# Side-chain edits to a minibinder for a BFN domain-containing protein

Target, a BFN domain-containing protein: MIVLDVLGVRVEMPTNSPIVLLRERDGQRYVPIWIGAPEATAIAYAQQGVEPPRPLTHDLMATVITSLGRTLETVHITSVEENVFYAELHFDQGVVISSRPSDAIALALRTGTSILAPESLLEEVGITMAVEEEDEVERFREFLDQVSAEDFEEPAEHQEGSHDDGPPGDGPRTP

Starting binder, 68 residues: RSEVERRVDRELGDVRRVKFIRRETDDGVIYDYYLYRYIDRDGVRRVAVWVVIERDGRKYLEILPFDR

Structure prediction before any mutation:
Amino acid sequence: MIVLDVLGVRVEMPTNSPIVLLRERDGQRYVPIWIGAPEATAIAYAQQGVEPPRPLTHDLMATVITSLGRTLETVHITSVEENVFYAELHFDQGVVISSRPSDAIALALRTGTSILAPESLLEEVGITMAVEEEDEVERFREFLDQVSAEDFEEPAEHQEGSHDDGPPGDGPRTP
Amino acid sequence: RSEVERRVDRELGDVRRVKFIRRETDDGVIYDYYLYRYIDRDGVRRVAVWVVIERDGRKYLEILPFDR
Repeated sequence: MIVLDVLGVRVEMPTNSPIVLLRERDGQRYVPIWIGAPEATAIAYAQQGVEPPRPLTHDLMATVITSLGRTLETVHITSVEENVFYAELHFDQGVVISSRPSDAIALALRTGTSILAPESLLEEVGITMAVEEEDEVERFREFLDQVSAEDFEEPAEHQEGSHDDGPPGDGPRTP
Repeated sequence: RSEVERRVDRELGDVRRVKFIRRETDDGVIYDYYLYRYIDRDGVRRVAVWVVIERDGRKYLEILPFDR
């Protein structure tokens, strides 16, 4: 199992599909996961140390776990199927609960729990920034000659209807 | 240098690595996401995600730093 650190989350995206970026702690691989806006906010709050006046859902979940005398030992990002990521909450006494990665991450940050992934996940979707890989910086800078200097503006008709988020960020429930 | 290239230099400083992540299409708009490793103006190694947005044959760039 590989330990992943949460580098950050971007809640405000042009597509209204927030991204959480995970990094291999002792390596050079990155795992970007598209997630829902409520969960992205929960992750951002945890990283920034924001404490709302009333507990939000993930704060409540952490309190419920502790109040019931249980320990969240690890969370696992287990697999991906057609760009949908799956996760598990691993509790004391061998209890395992299926979760979306966004919820697992939000909870792990609140409980100080390690986020793990199998090597096979990183081999499948990990983005390696190693020296021996193709260097695309020069090609990208040449590409910039094709990009408009104007800022992108979303069509007005989409902005009002997009408060929820676009496509599902990180996953289904258990089948 | 183009205006876009000057914006990149201003926001990311010394870009060291670029890697394509994925393409997403929504209502005729194309979004291409890239992962960047760069050295900021303070000499700190950082990571950002960029999106190149194409609509009606025109391309736009949005830069989304993660660890600032």

The site had two main parts. Target strands presented Leu21, Tyr30 and Trp34, with Ile127 and Met129 on an adjoining loop, while a target helix presented hydrophobic Val137, Phe140, Phe143 and Leu144 among charged residues. The binder met them with one helix and four strands.

All structures and binding effects here came from computation, not measurement. Each design was made from, and compared with, the best binder so far, called the parent.

## Design 1

With leucine in place of Val15 on the binder, predicted binding went down versus the parent. Valine, on the first strand, had made no lasting target contact. The variant could not be placed reliably, so contacts offered no explanation, and valine stayed.

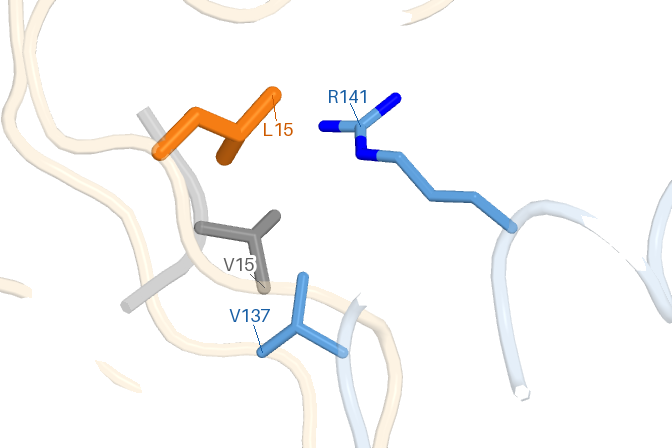
Leucine (orange) in place of Val15 (gray), overlaid on the parent's pose, with target Val137 and Arg141 (blue). Only one of the repeated predictions is pictured each time, with dashes for its possible hydrogen bonds; a bond that most other predictions lack is treated as absent in the text.

## Design 2

Isoleucine in place of Trp50 was modelled as a probable improvement and was carried forward. On the third strand, tryptophan had rested against target Phe140, which isoleucine only grazed. The pose shifted: binder Lys19 gained target Met129, while contacts with target Leu7 and Ile19 were lost. Removing bulk may have let the surfaces settle together.

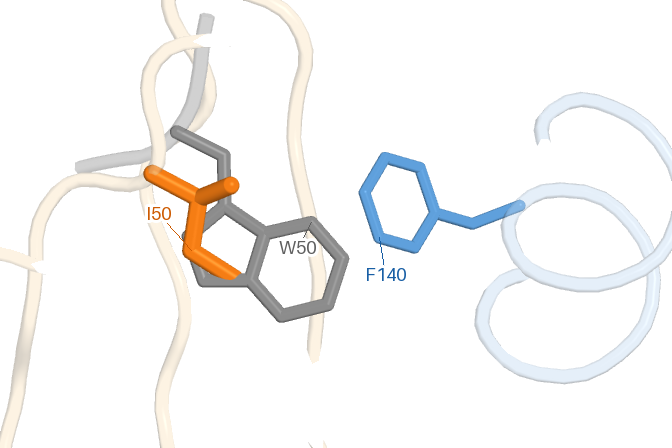
Isoleucine in place of Trp50, with target Phe140.

## Design 3

Carrying isoleucine in place of Asp26 and proline in place of Asp32, the binder was impaired in predicted binding. Asp26 had brushed target Asn16, and Asp32 had no consistent partner. The variant gave no trustworthy pose and was dropped. Proline lacks a backbone hydrogen-bond donor and may have disrupted the second strand, but neither edit was tested alone.

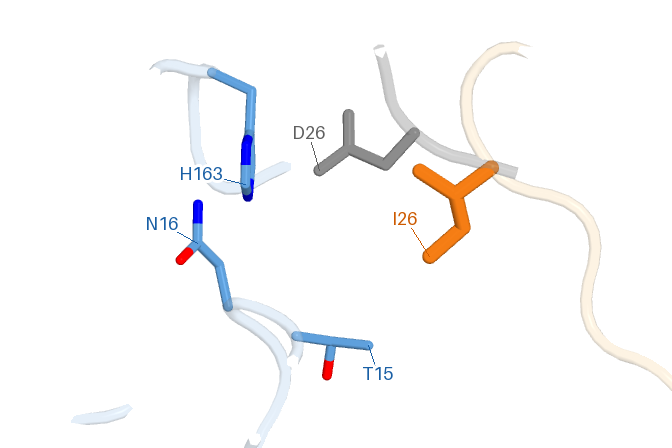
Isoleucine in place of Asp26, overlaid on the parent's pose, with target Thr15 and Asn16.

## Design 4

With valine in place of Tyr36, predicted binding went up sharply, making this the parent. The second-strand tyrosine had pressed on target Phe140; valine merely skimmed target Met129. As the pose shifted, binder Ile50 settled onto Phe140, Val4 met target Ala149, and Glu5 formed a salt bridge with target Arg141. As at position 50, a large ring facing Phe140 may have obstructed a better fit.

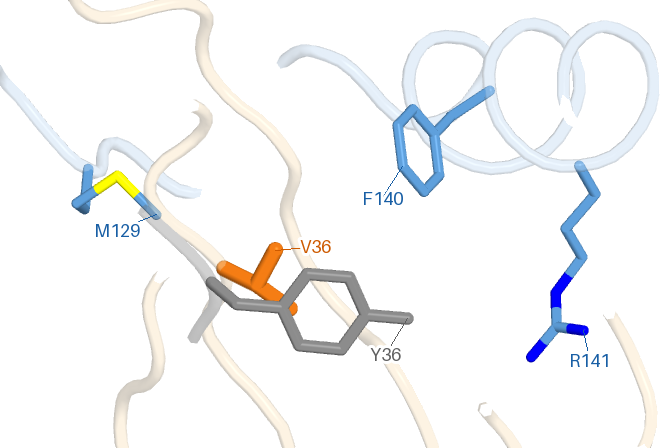
Valine in place of Tyr36, with target Met129, Phe140 and Arg141.

## Design 5

Threonine in place of Tyr33, with isoleucine in place of Leu61, was a probable wash in the predictions. On the second strand, threonine kept target Trp34 but lost target Ile19. On the fourth, isoleucine firmed up a faint contact with target Val147. New contacts with target Pro14 and Thr15 may have offset the losses. The parent stayed.

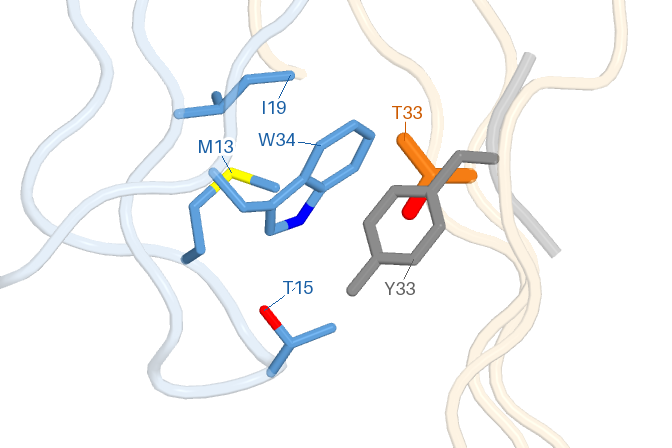
Threonine in place of Tyr33, with target Ile19 and Trp34.

## Design 6

Carrying serine in place of Arg17 and glutamine in place of Arg22, the binder was essentially unchanged in predicted binding. Serine traded contact with target Met129 and a salt bridge to target Glu136 for a hydrogen bond to the target's Ala130 backbone. Glutamine lay against target Trp34, as arginine had. Neither first-strand edit was kept.

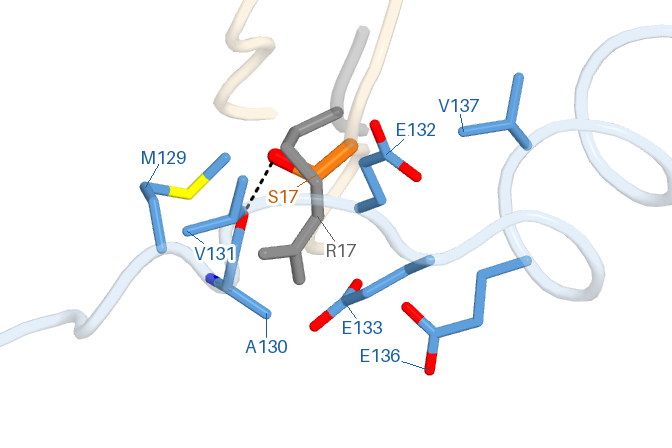
Serine in place of Arg17, with target Ala130, Glu133 and Glu136.

## Design 7

With arginine in place of Asp26 and threonine in place of Tyr31, predicted binding was flat, and the parent stood. Neither side chain at position 26 engaged the target steadily. On the second strand, threonine loosened tyrosine's contact with target Thr15, apparently at little cost.

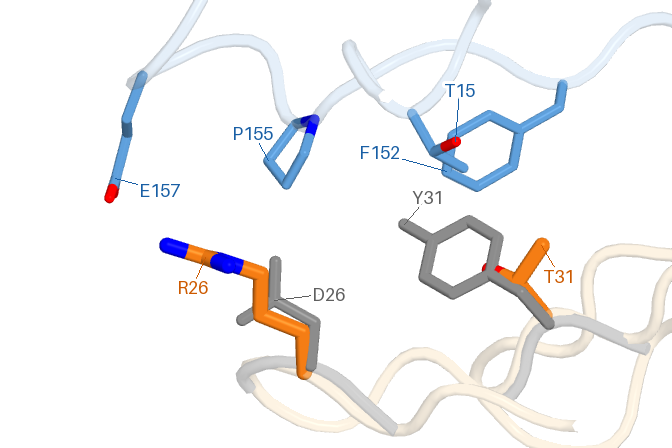
Threonine in place of Tyr31 and arginine in place of Asp26, with target Thr15 and Phe152.

## Design 8

Lysine in place of Arg17 was computed to be a probable wash and was set aside. It kept the positive charge and target Met129, lost target Glu133 and Glu136, and hydrogen-bonded to the target's Ala130 backbone. The salt bridge thus seemed replaceable.

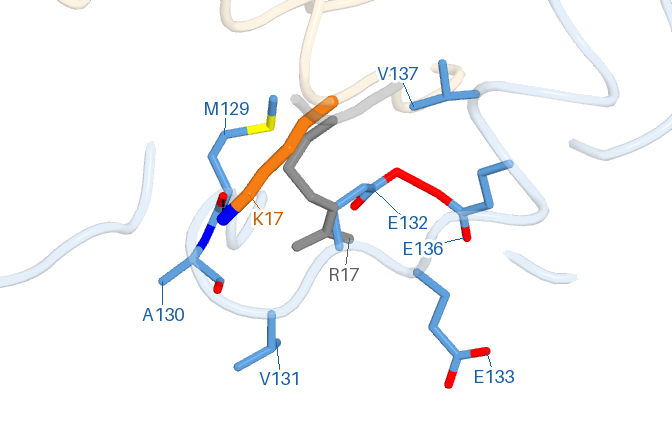
Lysine in place of Arg17, with target Met129, Ala130 and Glu136.

## Design 9

Carrying histidine in place of Tyr31, the binder roughly matched the parent in predicted binding, so tyrosine stayed. The smaller ring hardly reached target Thr15, and binder Glu62 lost target Pro14. Close packing on Thr15 again appeared dispensable.

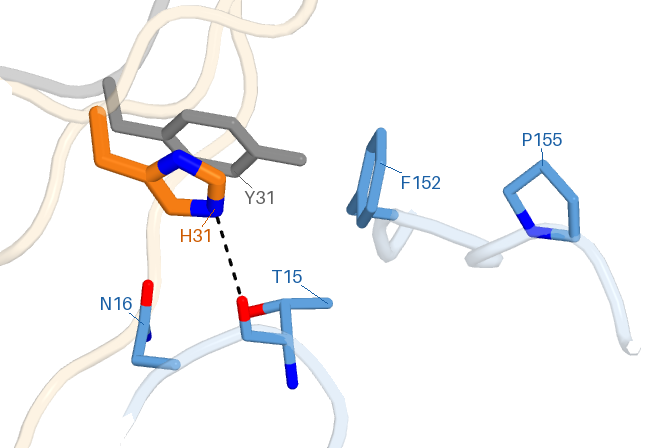
Histidine in place of Tyr31, with target Thr15 and Asn16.

## Design 10

With leucine in place of Val8 and glycine in place of Tyr33, predicted binding fell, and both edits were dropped. Position 8, on the helix, touched the target only lightly either way. Glycine gave up target Ile19 and Trp34, whereas threonine had retained Trp34. That loss, or a more flexible strand, could explain the fall, though leucine may have contributed.

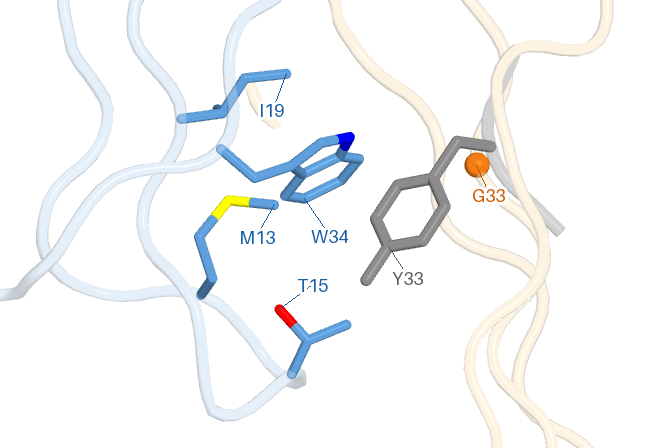
Glycine in place of Tyr33, with target Ile19 and Trp34.

## Design 11

Alanine in place of Ile21 was modelled as a probable wash and was not kept. The first-strand isoleucine had covered target Pro32, Trp34 and Ile127; alanine just brushed Ile127. A new salt bridge from binder Lys19 to target Glu136 may have compensated.

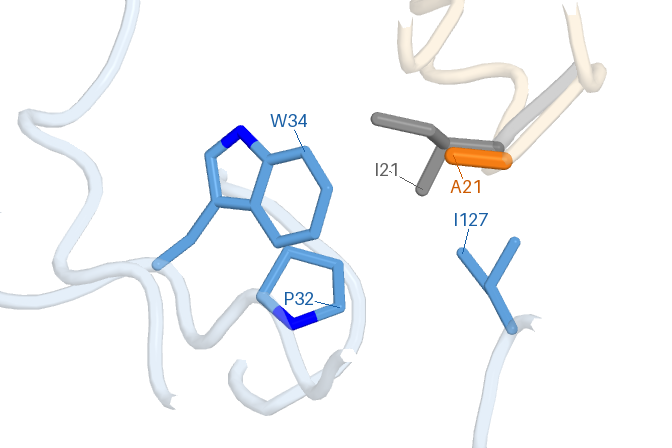
Alanine in place of Ile21, with target Pro32, Trp34 and Ile127.

## Design 12

Carrying asparagine in place of Glu5 and serine in place of Arg17, the binder improved in predicted binding and became the parent. On the helix, Glu5 had paired with target Arg141 but sat near the like charge of target Asp145. Neutral asparagine hydrogen-bonded to both.

Serine again exchanged the salt bridge for a bond to the target's Ala130 backbone, and binder Arg16 gained a backbone hydrogen bond with target Glu133. Since serine had accompanied a flat result in design 6, relief of repulsion was a plausible cause, but neither edit was isolated.

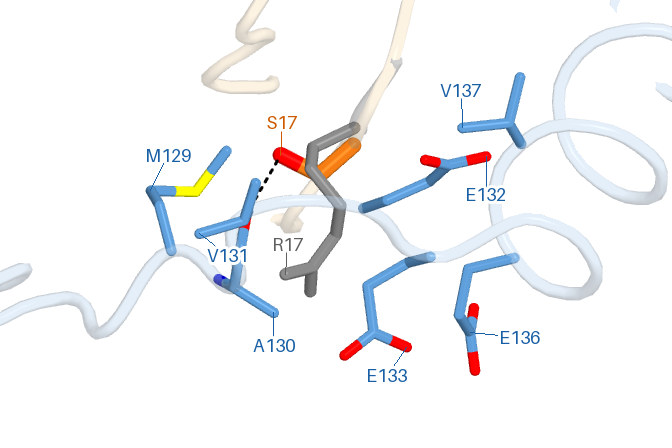
Serine in place of Arg17, with target Ala130, Glu133 and Glu136.

## Design 13

With tyrosine in place of Arg22, predicted binding was level, and arginine stayed. Tyrosine kept target Trp34 and added target Arg173 and Thr174. Meanwhile binder Tyr33 lost target Ile19 and Trp34, perhaps cancelling any gain.

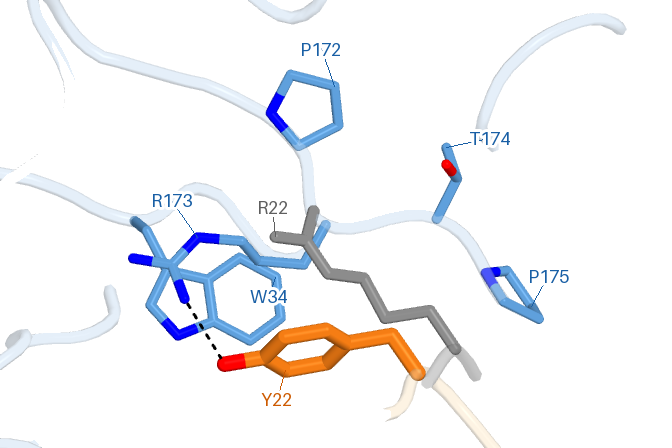
Tyrosine in place of Arg22, with target Trp34, Arg173 and Thr174.

## Design 14

Glutamate in place of both Arg22 and Asp26 was a probable wash by computation, leaving the parent in place. Glu22 kept target Trp34 and bonded to the target's Arg173 backbone, while Glu26 came just within reach of target Thr15. Charge at position 22 seemed to matter little.

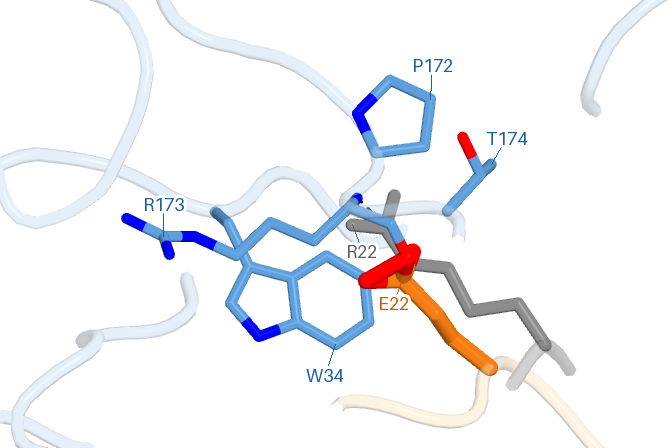
Glutamate in place of Arg22, with target Trp34 and Arg173.

## Design 15

Carrying tyrosine in place of Lys19 and arginine in place of Leu61, the binder was impaired in predicted binding and was discarded. Tyrosine retained target Ile127 and Met129, and arginine leaned on target Val147, which leucine had only grazed. However, the binder's helix lost its contacts with target Val147 and Ala149. Arginine may have crowded it away, although the edits were not separated.

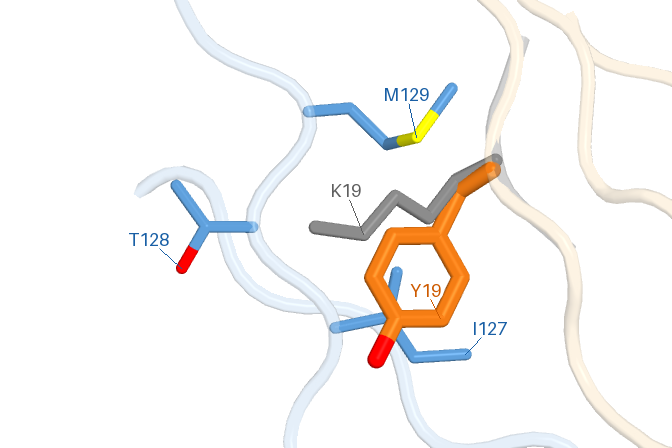
Tyrosine in place of Lys19, with target Ile127, Thr128 and Met129.

## Design 16

With leucine in place of Val15, predicted binding went up, and the edit was kept. In this parent valine already touched target Val137, and the longer leucine also reached target Phe140 and Arg141, although binder Asn5 lost one hydrogen bond. The same edit had fared worse in design 1, when position 15 had no steady partner. The intervening edits had presumably brought the target helix within reach.

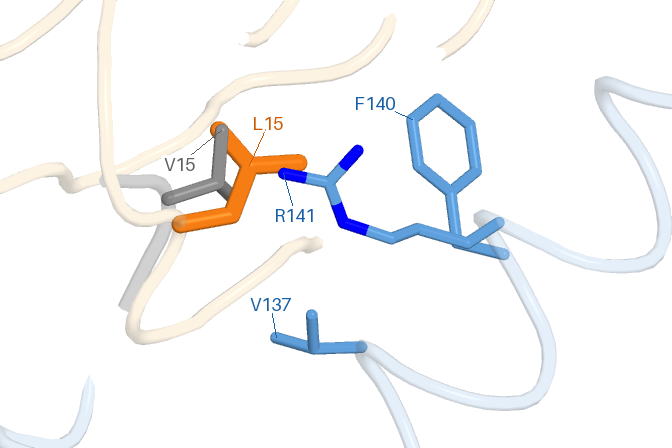
Leucine in place of Val15, with target Val137, Phe140 and Arg141.

## The best design

Design 16 ranked highest, far above the start in predicted binding, with a confidently modelled interface. It carried Asn5, Leu15, Ser17, Val36 and Ile50.

Final binder: RSEVNRRVDRELGDLRSVKFIRRETDDGVIYDYYLVRYIDRDGVRRVAVIVVIERDGRKYLEILPFDR

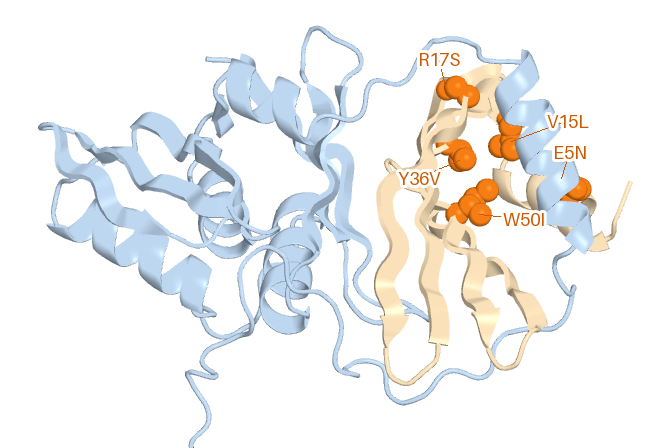
The whole final complex, with the target pale blue, the binder pale orange and the side chains that differ from the start as orange spheres.

## What this target wants

The predictions favored aliphatic side chains around target Phe140: binder Leu15, Val18 and Ile50 touched it, with a compact valine at 36 apparently leaving room. Leucine at 15 helped only in the later parent. They also favored neutral hydrogen-bonding residues at binder positions 5 and 17, taken together, facing the target's Arg141–Asp145 pair and Ala130 backbone.

Binder Ile21, Tyr33, Leu35, Val47 and Phe66 supplied hydrophobic cover for the target strands, though 21 tolerated alanine and the last three were never varied. Binder positions 22 and 31 accepted several chemistries without predicted gain.

The predictions argued against large aromatics at binder positions 36 and 50. Less certainly, because the edits came in pairs, they disfavored an acid near target Asp145, proline or glycine in the binder's second strand, and arginine at 61 combined with tyrosine at 19.